Engineer: The target is a muconolactone isomerase domain-containing protein.

Target sequence: MMKDIYLVHITLPDVFTPKFYALIPPHRNKINELLEQGVIRSYSLDMERKNIWVFIEGISEQEVMDILSTFPIIKEVKVNITELAYFDSAPINFPDLIMN

Starting minibinder: SLSPEAKEKLEELREDFERLVERFEELSIEFLGEEPPELNTDEVSEETIDEALFAMYLFFNPPELTDEERAQFEEVFERLVEVLEKVEEVKAQ

The predicted pose of the binder on its target:
Amino acid sequence: MMKDIYLVHITLPDVFTPKFYALIPPHRNKINELLEQGVIRSYSLDMERKNIWVFIEGISEQEVMDILSTFPIIKEVKVNITELAYFDSAPINFPDLIMN
Amino acid sequence: SLSPEAKEKLEELREDFERLVERFEELSIEFLGEEPPELNTDEVSEETIDEALFAMYLFFNPPELTDEERAQFEEVFERLVEVLEKVEEVKAQ
């Protein structure tokens, strides 16, 4: 079964309440799990703490939505899902990085 | 507009905030061998606590921590969230 790559743009709340902050540690643990499984290909946060961009593998937008539903922060954020025609990334096998 | 009672409570919270940042610094040195960026604990506010929470999140985000070490950082983070809650309660009076 062929999997595609989806770009998910997550918009964070304007103000982080204590309730939102309390979701962050379990959310990071979920993200770490998905990164280890290869379900999430990358995860990034901007310096203003307004936006997260996630590259997720899935066979359908519905599967991607199901994965997002497991994010502890999901009810507090806005999401936009874009199916990508392709996804290329630089390899991390530069000799200096690997030999350290 | 803050009552004397509210000012006294905020100073208690500032002292708690300072101790939590000191604990974060201790854990950073012990577990990561690094001093974290300097954080302002002379003032307790939503802004200063927010900056501290974000710094803590960024600093203990690397995967090199063991589960036990991460739990100690998470405890400090969670206690600081409680301080933020109390600051908000005092300011809402």

All structures and binding outcomes here are computed predictions, not measurements.

After R70H and F77Y, how well does this binder bind?

Analyst: Probably about as well as before, so the start remains the reference, our best design so far. On binder helix 3, R70 only grazes target N29, and histidine has no lasting contact. Y77 keeps phenylalanine's packing against target Y21 and P25 and adds a hydrogen bond to the Y21 backbone, without evident benefit.

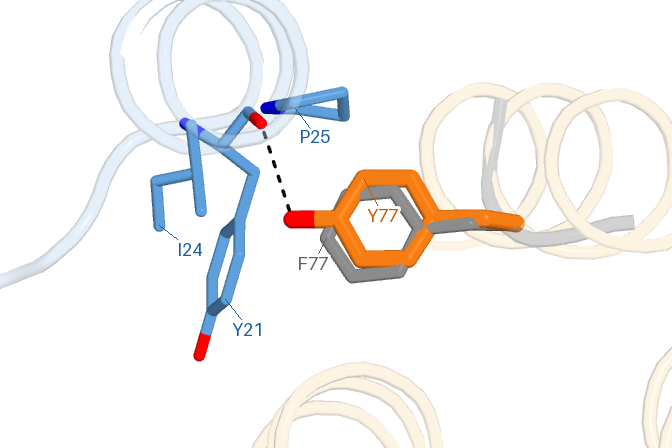
F77Y beside target Y21, I24 and P25, with the old side chain gray, the new one orange and target residues blue. These views use one predicted model apiece and draw its polar contacts as dashes; the text counts only contacts that most of the models share.

Engineer: Assume D50V is introduced. Is binding predicted to drop?

Analyst: Yes, it is predicted to drop. On binder helix 2, D50 hydrogen-bonds to target Y21 and forms a salt bridge with target R49. Valine's side chain can do neither, which may explain the loss, though the variant cannot be placed reliably.

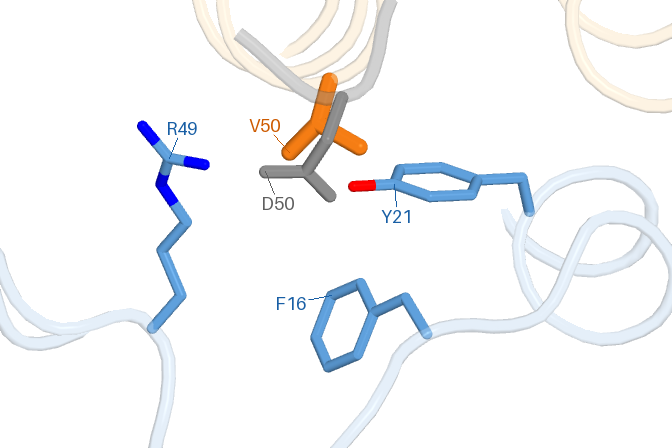
D50V with target F16, Y21 and R49.

Engineer: Is F77Y with E88D favourable or unfavourable for binding?

Analyst: Neither; the prediction looks neutral. Y77 again bonds to the backbone of target Y21, while shortening E88 on helix 3 leaves it hardly reaching target P18. Binder D50 also loses its salt bridge to target R49, hinting that this bridge is dispensable.

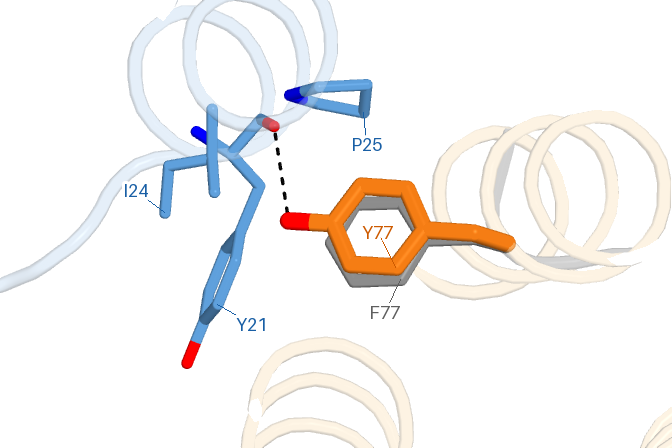
F77Y near target Y21, I24 and P25.

Engineer: Do E74K and V81N undermine what the reference does well?

Analyst: Yes, predicted binding falls sharply, with no trustworthy bound structure. On helix 3, E74 rests against target P25, and V81 against target P18 and Y21. A polar amide may suit that nonpolar patch poorly, but the charge reversal could also contribute.

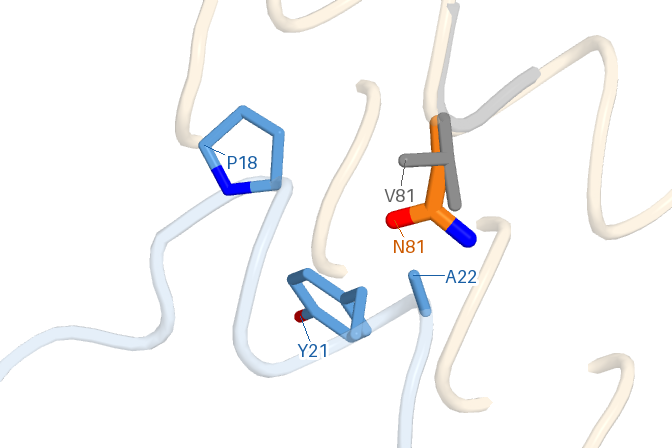
V81N, overlaid on the reference pose, with target P18, Y21 and A22.

Engineer: Could E78N give the binder a tighter hold?

Analyst: Yes, a tighter hold is predicted, and this becomes the reference. E78 on helix 3 has no stable target contact, whereas the shorter, uncharged asparagine brushes target P25. So light a touch doesn't really explain the gain.

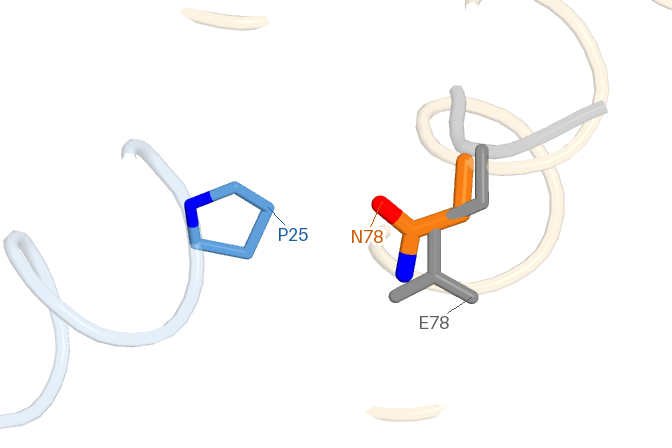
E78N beside target P25.

Engineer: After D50I, how well does it bind?

Analyst: Probably far less well. Isoleucine lies against target Y21 but gives up the hydrogen bond to it and the salt bridge to target R49. Binder E51 pairs with R49 instead, apparently without compensating.

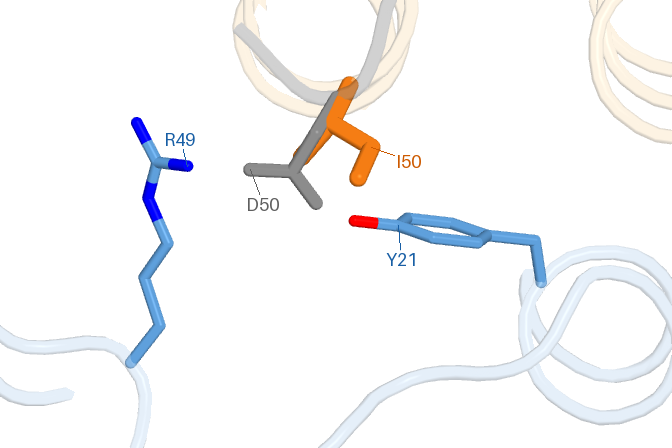
D50I with target Y21 and R49.

Engineer: Assume the next step is S28A. Is binding predicted to drop?

Analyst: No, it is predicted to stay level, and the mutation isn't kept. Neither serine nor alanine at this helix 1 position engages the target consistently.

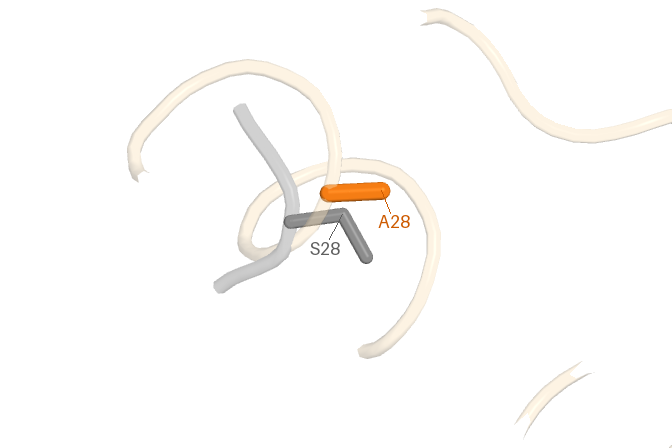
S28A, with no target residue near enough to draw.

Engineer: State whether L53E is favourable or unfavourable.

Analyst: Strongly unfavourable in the prediction. L53 on helix 2 packs against target Y21. Glutamate probably pays heavily for bringing a charge into that hydrophobic contact, though the variant's placement is uncertain.

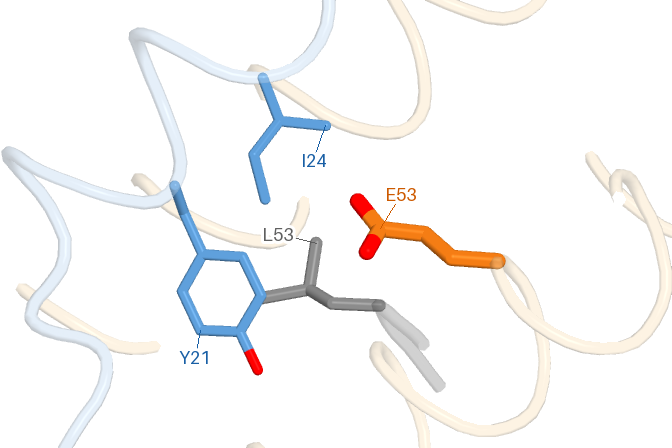
L53E, superimposed on the reference pose, with target Y21 and I24.

Engineer: Do N61S and E88L undermine the reference?

Analyst: No, they build on it, improving predicted binding, and both are carried forward. On helix 2, S61 stays against target R28 but lacks asparagine's hydrogen bond. L88 keeps the contact with target P18, and leucine plausibly suits that nonpolar ring better than glutamate. Neither mutation can be credited alone.

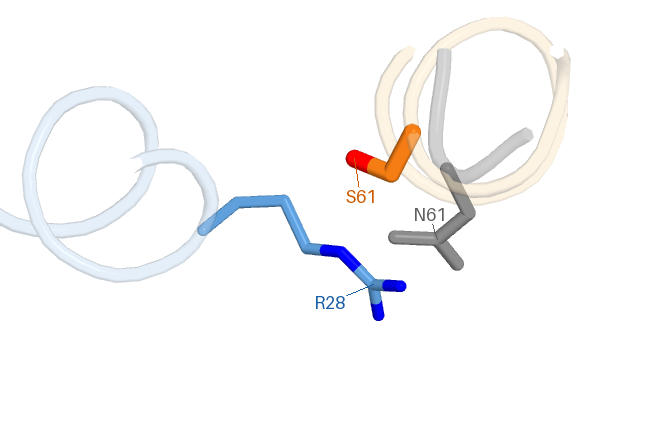
N61S beside target R28.

Engineer: Could E74I with F77H tighten the hold?

Analyst: No, a looser hold is expected. Both positions still meet target P25, but I74 loses the hydrogen bond that E74 makes to target N29 in this reference. H77 bonds to the backbone of target Y21 yet gives up phenylalanine's packing on Y21 and I24. Either loss could matter.

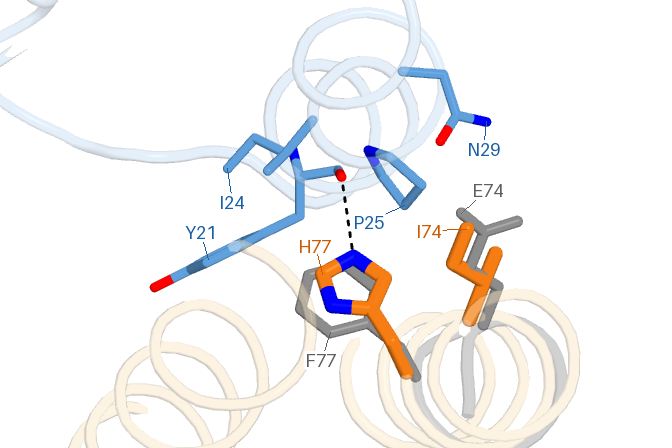
F77H and E74I with target Y21, I24, P25 and N29.

Engineer: After D50T and L88V, how well does it bind?

Analyst: Probably much less well. Threonine touches target Y21 without reproducing aspartate's hydrogen bonds, and binder E51 again takes over the bridge to target R49. The shorter V88 also loses steady contact with target P18, so both mutations may cost something.

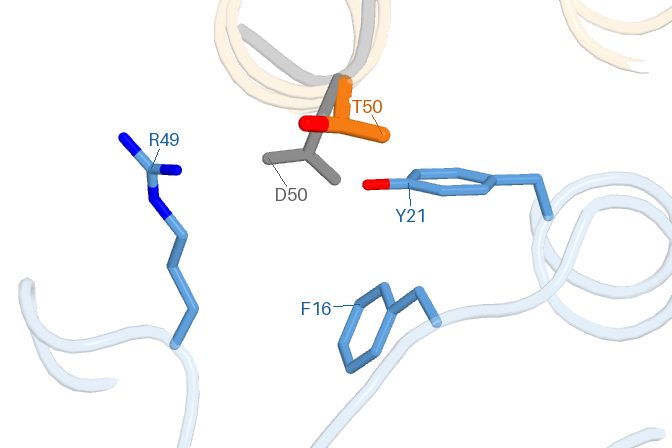
D50T with target F16, Y21 and R49.

Engineer: Suppose L53K is introduced. Is binding predicted to drop?

Analyst: Yes, a steep drop is predicted, and no reliable pose emerges. Both charges now fare badly in place of leucine, suggesting that target Y21 needs a nonpolar partner here.

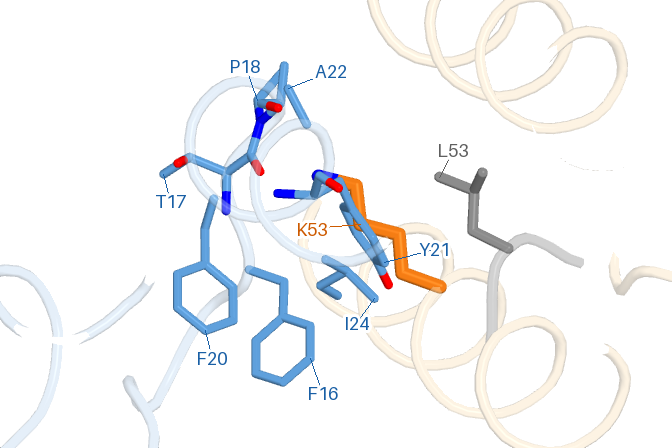
L53K, overlaid on the reference pose, with target residues including P18, Y21 and I24.

Engineer: Are P62R and A71K together favourable or unfavourable?

Analyst: Neither; they look neutral in the prediction, and the reference stands. P62, in a binder loop, only skims target R28, and arginine finds no lasting partner. Position 71 on helix 3 has no regular target contact either way.

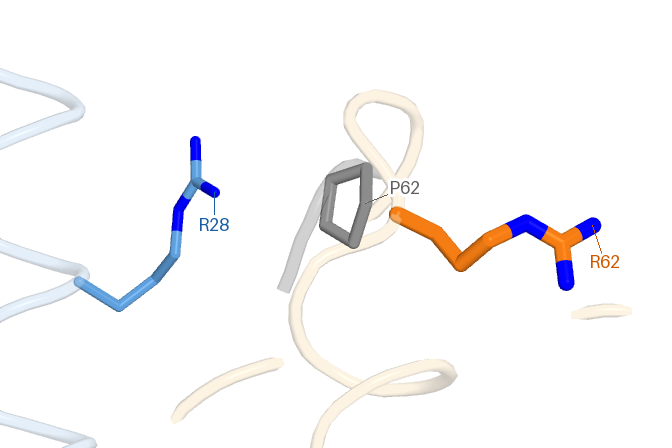
P62R near target R28.

Engineer: Do E46Y and S61T undermine what the reference does well?

Analyst: No, they are predicted to build on it, giving a new reference. E46 on helix 2 has no persistent contact, whereas tyrosine reaches a target loop, packing against V15 and hydrogen-bonding to the F16 backbone. T61 meets target R28 as serine does. The added loop contacts are a plausible cause, but this step doesn't separate the mutations.

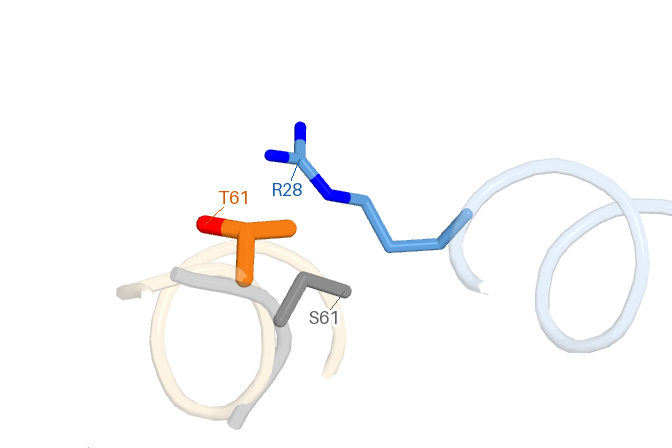
S61T beside target R28.

Engineer: Could D50I with E64M give a tighter hold?

Analyst: No, the modelled hold is far looser. Isoleucine again forfeits the hydrogen bonds to target Y21 and the bridge to R49. Binder loop position 64 has no settled contact before or after, so D50I, already damaging alone, is the likely cause.

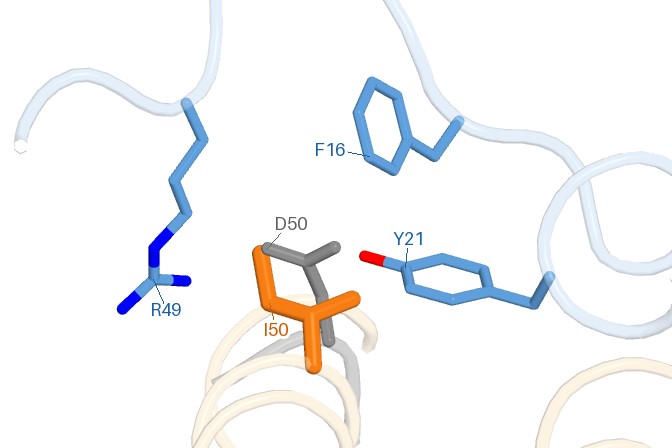
D50I with target F16, Y21 and R49.

Engineer: After E74I alone, how well does it bind?

Analyst: Probably about as well as before, so E74 stays. Isoleucine preserves the packing on target P25, and the lost hydrogen bond to N29 seems to matter little. That points toward F77H in the earlier pair, although the reference has since changed.

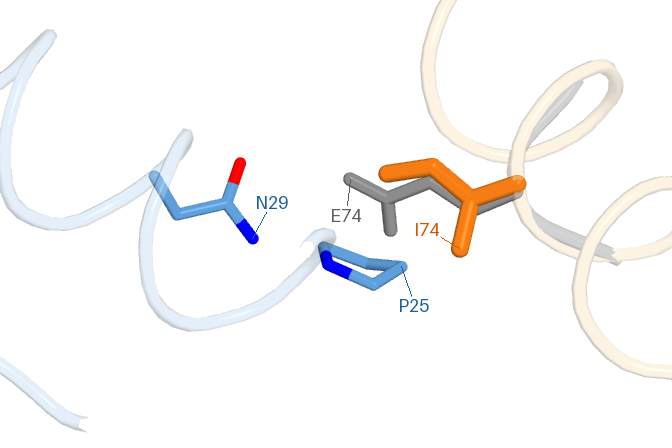
E74I with target P25 and N29.

Engineer: Assume L53R and F60N are introduced. Is binding predicted to drop?

Analyst: Yes, it is predicted to drop greatly, leaving the bound arrangement uncertain. F60 on helix 2 only grazes target P25, while arginine replaces the leucine against target Y21. That fits the other charged replacements of L53, though F60N may contribute.

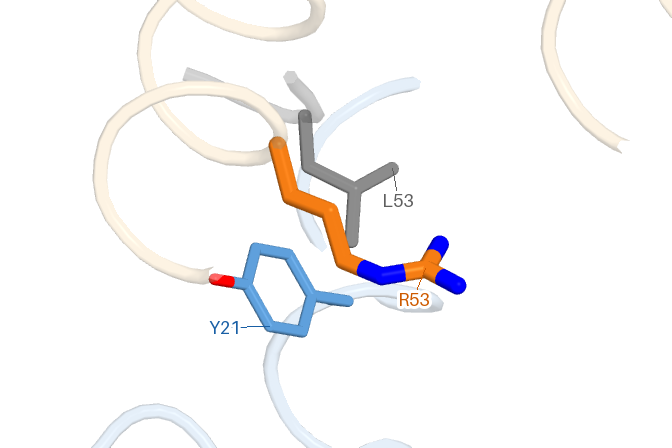
L53R beside target Y21.

Engineer: Which design is best overall?

Analyst: The one carrying E46Y, N61T, E78N and E88L relative to the start. It is predicted to bind far better, with a confidently modelled interface.

Final sequence: SLSPEAKEKLEELREDFERLVERFEELSIEFLGEEPPELNTDEVSYETIDEALFAMYLFFTPPELTDEERAQFEEVFNRLVEVLEKVLEVKAQ

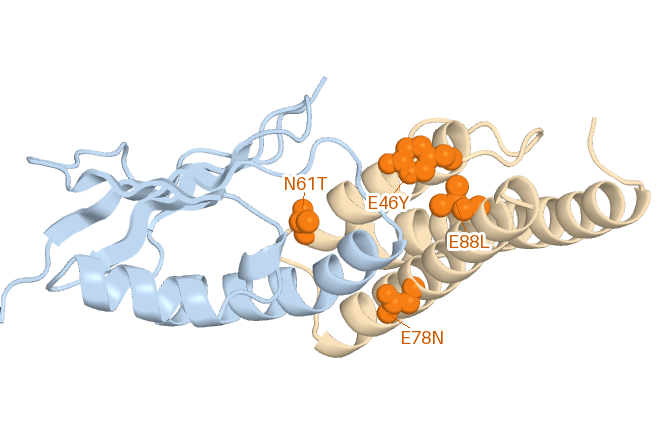
The final complex, with the target pale blue, the binder pale orange and side chains that differ from the start as orange spheres.

Engineer: What does this target want from a binder?

Analyst: The predictions favour surrounding target Y21 from binder helices 2 and 3, with a hydrogen-bonding aspartate at 50, a nonpolar leucine at 53, phenylalanine or tyrosine at 77, and probably valine at 81. Binder F54 and Y57 extend the packing across target L45, R49 and I24, and binder L84 and E85 meet target P18, though none of these four is varied.

They also favour asparagine at binder position 78 and, on evidence from paired mutations only, tyrosine at 46 for the target's V15 and F16, a small hydroxyl-bearing residue at 61 against target R28, and leucine at 88 on target P18. Position 74 accepts glutamate or isoleucine.

They argue against replacing D50 with valine, isoleucine or threonine and against a charge at 53. Less certainly, avoid histidine at 77, and asparagine at 81 or lysine at 74.